The target was a bacterial methylated-DNA--protein-cysteine methyltransferase, a DNA repair enzyme that transfers a methyl group from a damaged base to one of its own cysteines.

Target sequence: MRIQTNYYQDTFESPFGKFSIRSSEHAIEEIKFTDFQQKRTHPLIDQCKKQLEEYFNSQRFEFDLPINMNGTPFQKNVWKALCSIPFGHTVSYQSIAIQLNNHTAARAVGAANGQNPIAIIVPCHRVIGKNGSLTGYAGGIQLKQQLLNLEQSMISL

The starting design was a 67-residue minibinder: MKLSKEERAAVRTEILKKYYEEIIGMSQEEVKEIFREVDRLLPDGTPEEVFEEYKRRIREYNRRRRQ

Predicted starting complex, target first:
């Protein structure tokens, strides 16, 4: 359904697995846990890879990259709210639903969280179930736990 | 008045956010050691006192390291 003209893409190898990065000429648009078959470089992709390298080395705690999140208005509102969750902290799906003034929407928040187009930079891994469960992550529960452990190691001494 | 674990984590998060450019060349262990030293120095410090001491030590560490 997405029109994919004039895009750039590459892969990035992290300690927790390989993922793909896609951008337009102007913004990062996708980070997913898949392999690409063809590389098409751009300075923006290189900048994204450098910042991700710093993040995985526990030397970067916020990203400074242009992003474009394609989705429904509700999805975009969820993803924007995710961006306010601080490094090393977590919130519940219900907390996000309340923040969006829609306290019955926790399940819909979970669905939108799982459809996050830009993993890591839009921090959907920082949303957990009320009992601490790690459901709803596109890269799987193990990766979600690894990302949380990485972040929490810097602030939970 | 003692900061809770959550309050301490929040102050550390804030310093990491605001002073990223100062921290980017430090190892994870170097940053953690500064956090531990400040917590020992200011066990009853306010969030602002702890924040300012974290900042001071990070800047001093980088000044000495670059010399």

The target site comprised two loop segments, Gln59 to Glu62 and Pro86 to His89, together with the C-terminus, where helical Ser153 to Ile155 led into Ser156 and Leu157. All structures were models, and the effects on binding were computed estimates that have not been tested experimentally. Each mutant was compared with the parent, meaning the best design up to that point. The starting design had no reliably predicted binding pose.

The first mutant combined A9I and L16F in helix 1 with Y20E in helix 2, and scored below the parent. Two side chains became larger and more hydrophobic, while an aromatic ring gave way to a negative charge. Neither design docked with confidence, so contacts could not explain the difference.

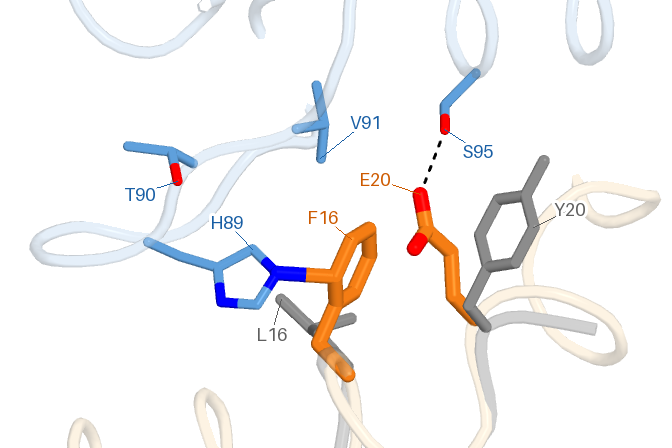
L16F and Y20E near target His89, Thr90, Val91 and Ser95, with the old binder laid onto the new pose and old side chains in gray, new ones in orange and target residues in blue. Only one of the repeated predictions is pictured each time, with dashes for its possible hydrogen bonds; the discussion ignores those that don't recur across predictions.

Y20Q alone scored far above the parent and replaced it. A well-defined pose emerged, in which binder Gln20 lay against target Arg60 and Phe61 and hydrogen-bonded to the backbone of Phe61 and Glu62. A glutamine amide can both donate and accept hydrogen bonds, which probably suited this exposed loop backbone better than a bulky tyrosine ring did.

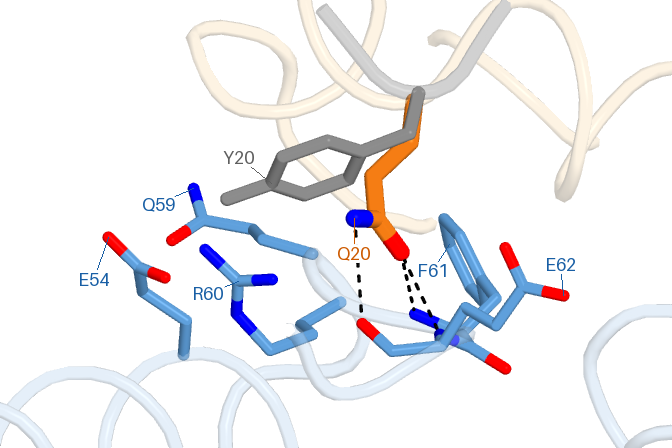
Y20Q with target Glu54, Gln59, Arg60, Phe61 and Glu62.

Next came I24A in helix 2 with F35W in helix 3, a pair that scored above the parent and was carried forward. Binder Ala24 gave up the isoleucine's packing against target Glu54 and Gln59 but kept a backbone hydrogen bond to Gln59. Binder Trp35 still touched target Leu157 and added a hydrogen bond to the Met154 backbone, which a phenylalanine ring cannot donate. Other contacts shifted: binder Met26 lost its bond to target Gln59, Gln28 moved from target Ser58 to hydrogen-bond with Ser153, and Arg36 reached target Leu157. The contributions of the two mutations could not be separated.

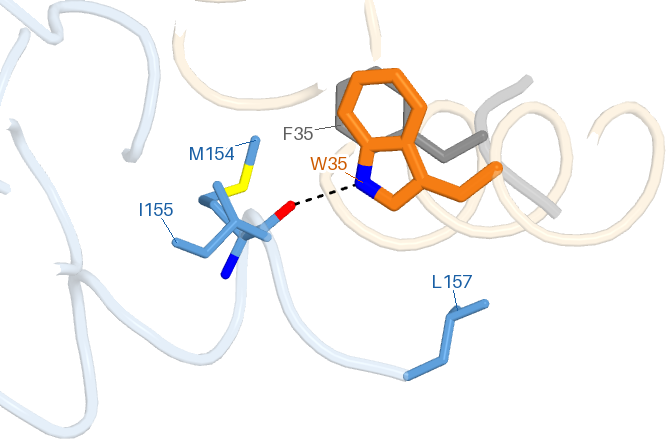
F35W with target Met154, Ile155 and Leu157.

With A9K, A10V and I34V, the design again scored above the parent, and all three mutations were kept. In helix 1, binder Lys9 extended the alanine's contact with target Ile155 to include Ser156, and Val10 rested on target His89, which alanine had only grazed. Binder position 34 had no persistent target contact before or after, and Lys32 lost its packing on target Leu157. The added reach at positions 9 and 10 was a plausible source of the gain.

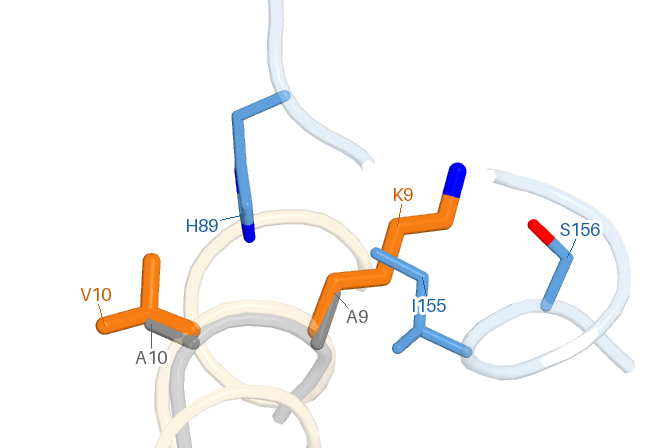
A9K and A10V with target His89, Ile155 and Ser156.

The T13R and K32D mutant scored far below the parent, and its pose became uncertain. Binder Thr13 had fitted against target Phe87 and His89, hydrogen-bonding to the backbone of the first and the side chain of the second, while Lys32 had bonded to the target Ser153 backbone. Arginine may have been too long for the threonine's place, and aspartate cannot donate a hydrogen bond as lysine does.

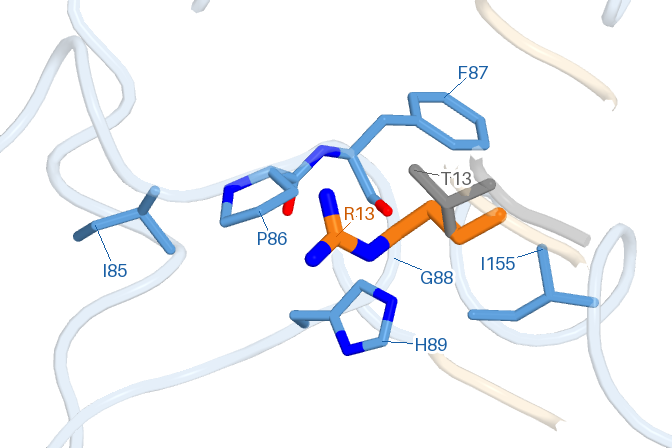
T13R, with the mutant laid onto the parent's pose, beside target Ile85, Pro86, Phe87, Gly88, His89 and Ile155.

Combining R12K with Q28G also gave a score far below the parent's. Binder Lys12 still touched target Ile155, but lacked the arginine's hydrogen bond to that residue's backbone and its packing on Leu157. Binder Gly28 could not reproduce the glutamine's hydrogen bonds to target Ser153 and only brushed Met154. Contacts made by binder Val10, Thr13 and Ala24 were lost too, suggesting a loosening across the interface.

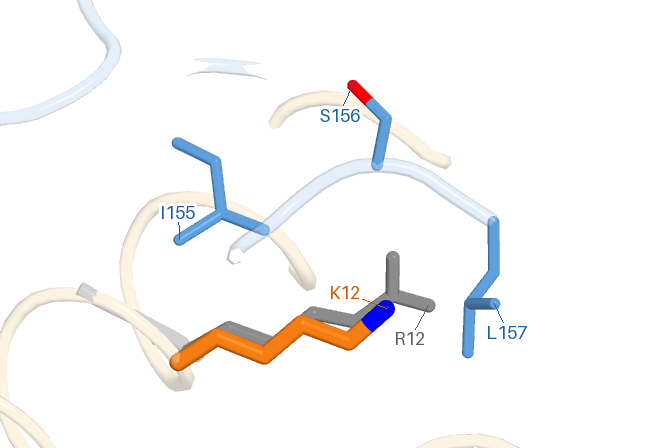
R12K with target Ile155, Ser156 and Leu157.

L16M, K17E and V31I together scored far below the parent and left no dependable pose. Binder Leu16 had occupied a hydrophobic patch formed by target Phe61, Phe87, Met154 and Ile155, with Val31 also against Met154. Binder Lys17 had formed a salt bridge with target Glu62, so a glutamate there would be expected to turn attraction into repulsion. The two changes in hydrophobic shape could equally have contributed.

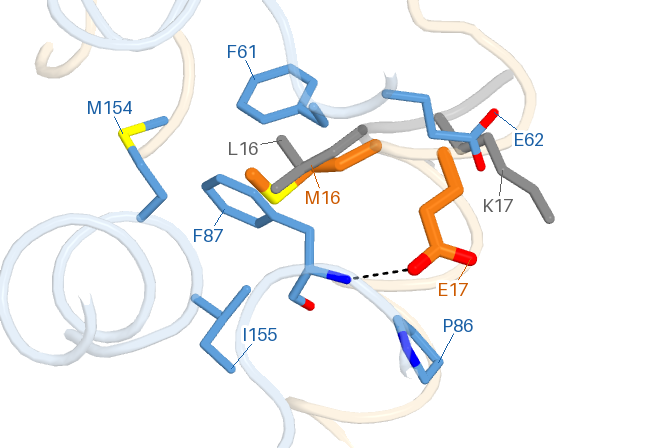
L16M and K17E with target Phe61, Glu62, Pro86, Phe87, Met154 and Ile155.

A mutant carrying V10Y and Q20W scored far below the parent. No binding mode could be assigned with confidence. Large aromatic rings had replaced binder Val10, next to target His89, and Gln20, which bonded to the target Phe61 backbone. The result agreed with the earlier preference for glutamine over tyrosine at position 20, although crowding at position 10 was also possible.

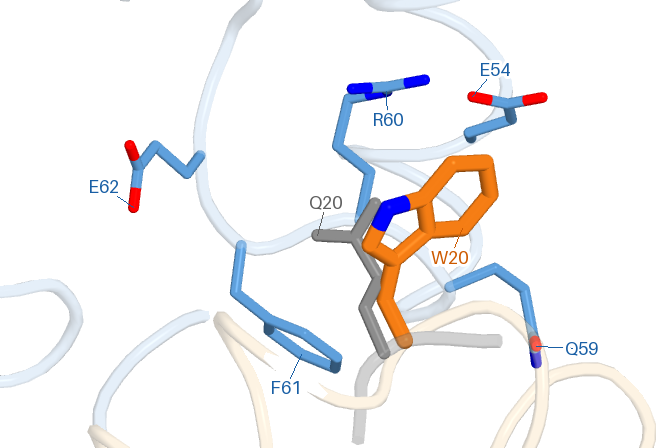
Q20W with target Glu54, Gln59, Arg60, Phe61 and Glu62.

K9A, restoring the original alanine, was paired with K32R and scored below the parent. Binder Ala9 retained target Ile155 but no longer reached Ser156. Binder Arg32 kept the hydrogen bond to the target Ser153 backbone, added one to the Ser156 backbone and leaned on Leu157. These extra contacts brought no net benefit, perhaps because the long side chain at position 9 mattered more.

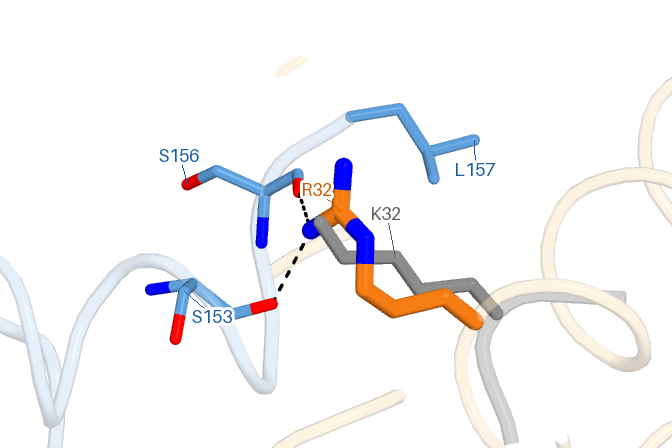
K32R with target Ser153, Ser156 and Leu157.

On its own, I23M in helix 2 scored below the parent. Binder Ile23 had pressed against target Phe61, whereas methionine made no lasting contact with the target. Binder Thr13 also lost its bond to the target Phe87 backbone, and Ala24 its contact with target Gln59. The compact, branched isoleucine apparently seated this helix better than a flexible chain of similar size.

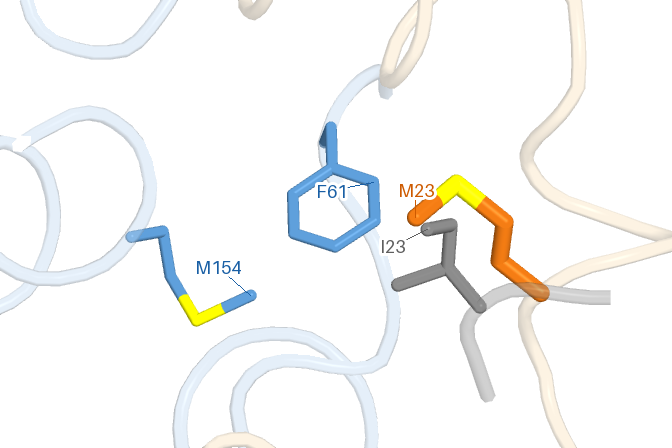
I23M with target Phe61 and Met154.

The score for L16A with K32Q fell far below that of the parent. Binder Ala16 touched only target Phe61, leaving the leucine's contacts with Phe87, Met154 and Ile155 unfilled. Binder Gln32 preserved the bond to the target Ser153 backbone and added one to Ser156. In helix 1, Lys9 moved from target Ser156 toward Gly88 and His89, and Val10 and Thr13 each lost a contact. Poorer filling of the hydrophobic patch was the likelier cause.

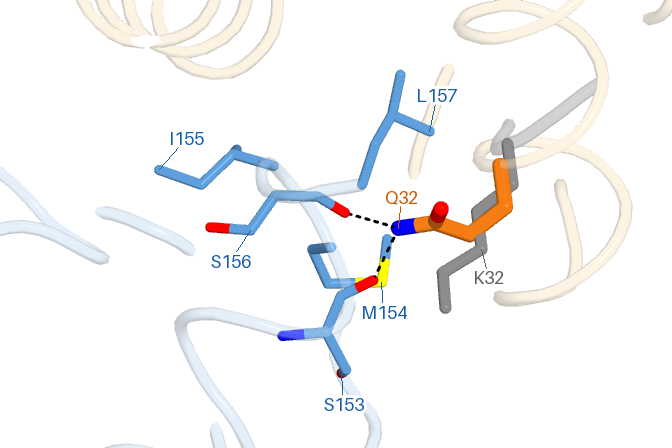
K32Q with target Ser153, Met154, Ile155, Ser156 and Leu157.

V10H, L16F and W35Y yielded a mutant that scored far below the parent and could not be placed reliably. Histidine put a polar ring where binder Val10 had met target His89, and phenylalanine may have overfilled the patch occupied by binder Leu16. Tyrosine carries its hydrogen-bond donor in a different place from tryptophan, so it may have missed the target Met154 backbone. No single mutation could be held responsible.

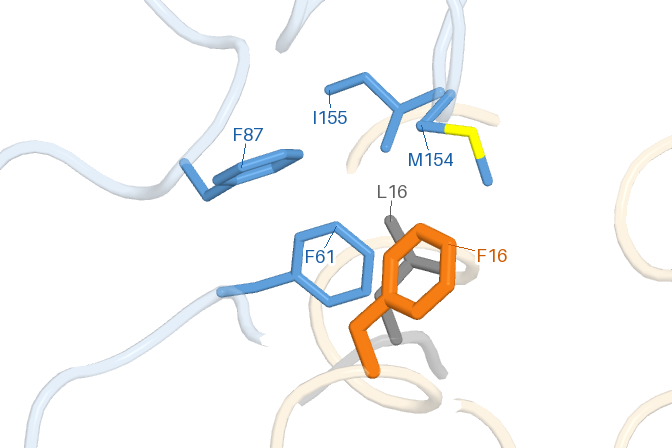
L16F with target Phe61, Phe87, Met154 and Ile155.

When I23V and A24E were introduced, the mutant scored far below the parent. Binder Val23 maintained contact with target Phe61, and Glu24, like alanine, lay against target Gln59. However, the new carboxylate sat close to target Glu54. Repulsion between the two was a reasonable explanation, though the smaller valine might also have packed less well.

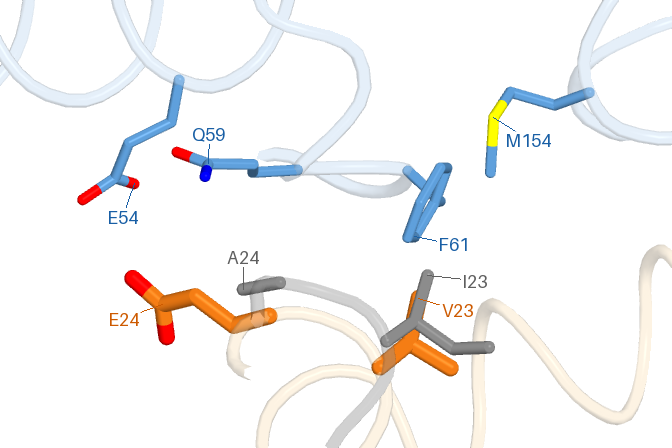
A24E and I23V with target Glu54, Gln59, Phe61 and Met154.

T13Y plus K32H likewise scored far below the parent. Binder Tyr13 touched target Pro86 and Phe87 and hydrogen-bonded to Glu62, but abandoned the threonine's bonds to Phe87 and His89. Binder His32 kept the bond to the target Ser153 backbone and gained contact with Leu157. The salt bridge from binder Lys17 to target Glu62 disappeared, as did contacts made by binder Lys9 and Val10, suggesting that the large ring had displaced helix 1.

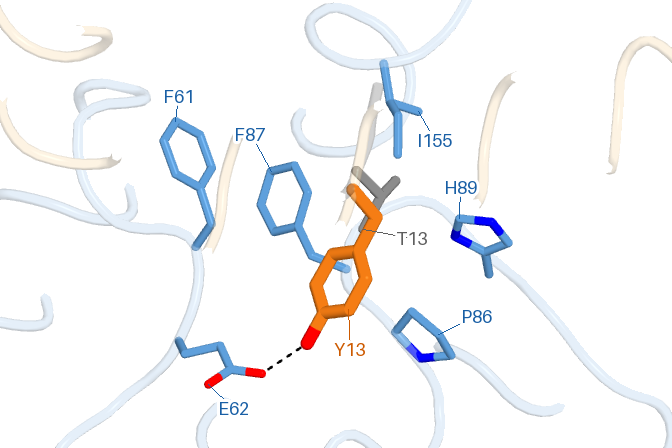
T13Y with target Phe61, Glu62, Pro86, Phe87, His89 and Ile155.

The single mutation K9R scored about level with the parent, which was retained. Binder Arg9 packed on target Ile155 as lysine had and hydrogen-bonded to Ser156, while binder Glu6 gained a hydrogen bond to target His89. Either long, basic side chain seemed adequate here, and the additional bonds did not improve predicted binding.

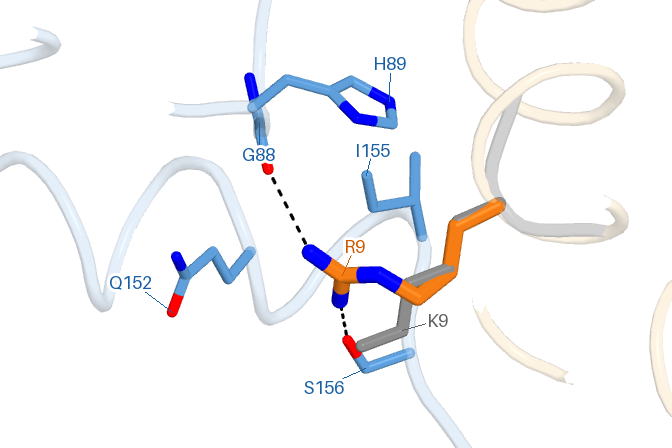
K9R with target Gly88, His89, Gln152, Ile155 and Ser156.

I23L with A24D scored far below the parent. Binder Leu23 only skimmed target Phe61, and Asp24 scarcely reached target Gln59, so both packing contacts had faded. Binder Val10 also left target His89, and Thr13 lost its bond to the target Phe87 backbone. Leucine branches farther from the backbone than isoleucine and may have fitted less well, while aspartate again brought a negative charge to a position near target Glu54.

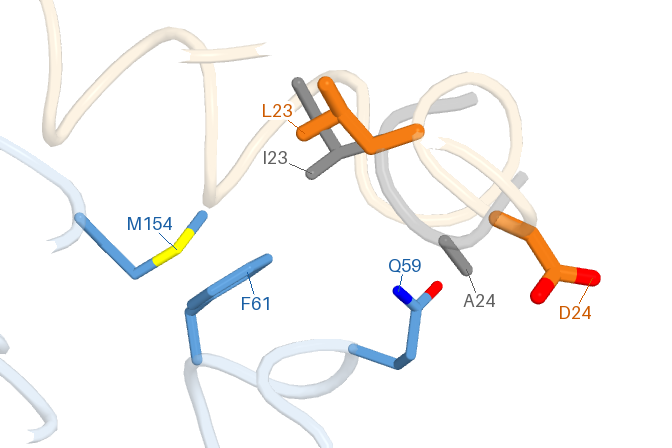
I23L and A24D with target Gln59, Phe61 and Met154.

Two mutations in helix 3, Q28S and D39F, produced a score far below the parent's. Binder Ser28 held none of the glutamine's contacts with target Ser153 and Met154, presumably because it was too short. Binder Phe39 packed on target Leu157, which aspartate had hardly touched, and Lys32 gained contact with target Met154. Against this, binder Lys9, Leu16 and Ala24 lost contact with target Ser156, Phe87 and Gln59, respectively.

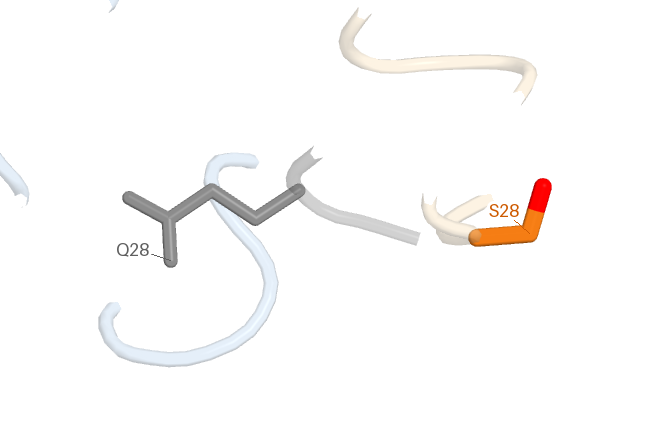
Q28S, with the old binder laid onto the new pose and no target residue near enough to be drawn.

K9R, this time accompanied by R12L, scored far below the parent. Binder Leu12 stayed against target Ile155 but lost the hydrogen bond to its backbone and the contact with Leu157. Binder Arg9 turned from target Ser156 toward Gly88 and His89, while Val10 and Arg36 lost their target contacts. Because K9R alone had been neutral, the decline pointed to R12L, and probably to the loss of arginine's reach and hydrogen bonding.

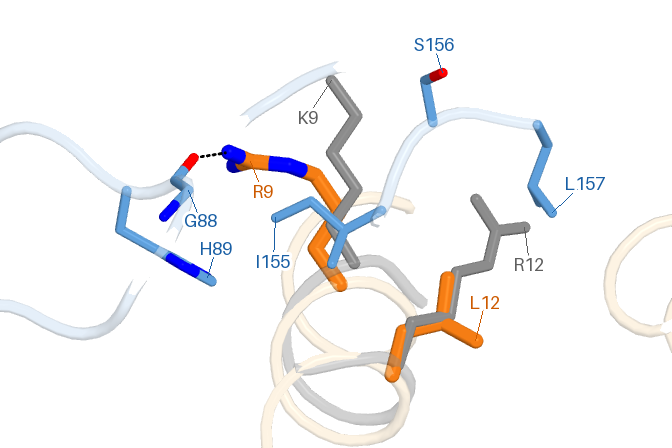
K9R and R12L with target Gly88, His89, Ile155, Ser156 and Leu157.

A mutant bearing R12H, A24S and V31P scored far below the parent, with no trustworthy pose. Histidine was shorter than binder Arg12, which had spanned target Ile155 and Leu157, and serine added a hydroxyl where binder Ala24 had met target Gln59. Proline replaced binder Val31 beside target Met154 and, lacking a backbone amide hydrogen, may have distorted helix 3. Their individual effects remained unresolved.

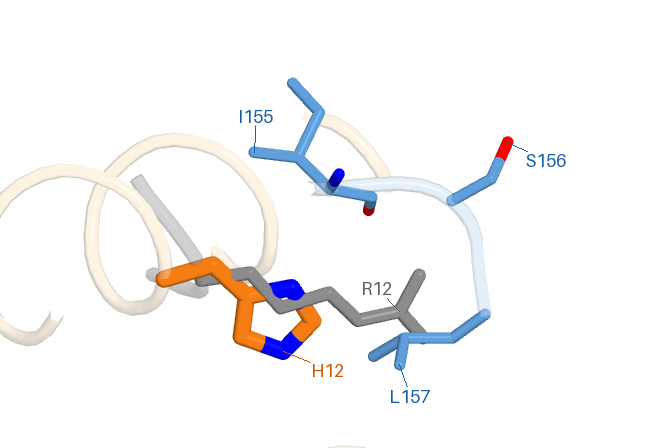
R12H with target Ile155, Ser156 and Leu157.

The best design overall was the one obtained with the fourth mutant, carrying A9K, A10V, Y20Q, I24A, I34V and F35W. It scored far above the starting design and had a confidently predicted interface.

Final sequence: MKLSKEERKVVRTEILKKYQEEIAGMSQEEVKEVWREVDRLLPDGTPEEVFEEYKRRIREYNRRRRQ

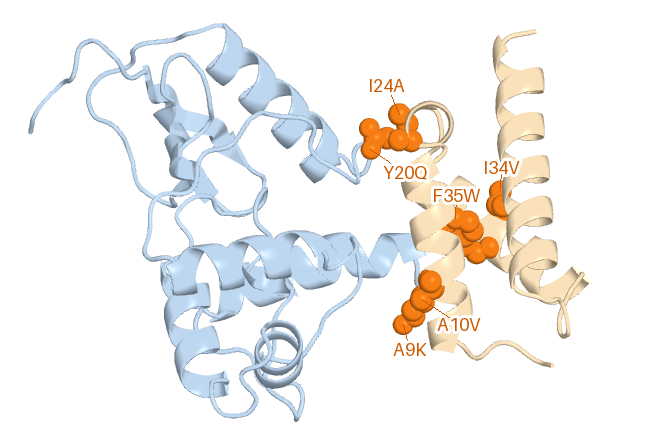
The whole final complex, with the target in pale blue, the binder in pale orange and side chains that differ from the start as orange spheres.

Taken together, the predictions favored a binder that covered the target's hydrophobic patch of Phe61, Phe87, Met154 and Ile155 with closely fitting aliphatic side chains: leucine at binder position 16, isoleucine at 23 and valine at 31. Around this patch they favored hydrogen bonds to the target backbone, most clearly from binder Gln20 to the loop at target Phe61. Binder Thr13 supplied such a bond to target Phe87, Arg12 to Ile155, Trp35 to Met154, and Gln28 and Lys32 to Ser153. At the edges, the preferred design had a long basic residue at position 9, valine at 10 against target His89, lysine at 17 opposite target Glu62, alanine at 24 against target Gln59 and arginine at 36 against target Leu157.

The predictions disfavored large side chains at binder positions 10, 13 and 20, acidic ones at 17, 24 and 32, shorter ones at 12 and 28, changes of size or branching at 16 and 23, and proline at 31. Most of these preferences were inferred from combined mutations, and the firmest evidence was for Gln20, Ile23 and Arg12. New peripheral contacts, such as those with target Ser156 and Leu157, did not improve predicted binding when established contacts were given up in exchange.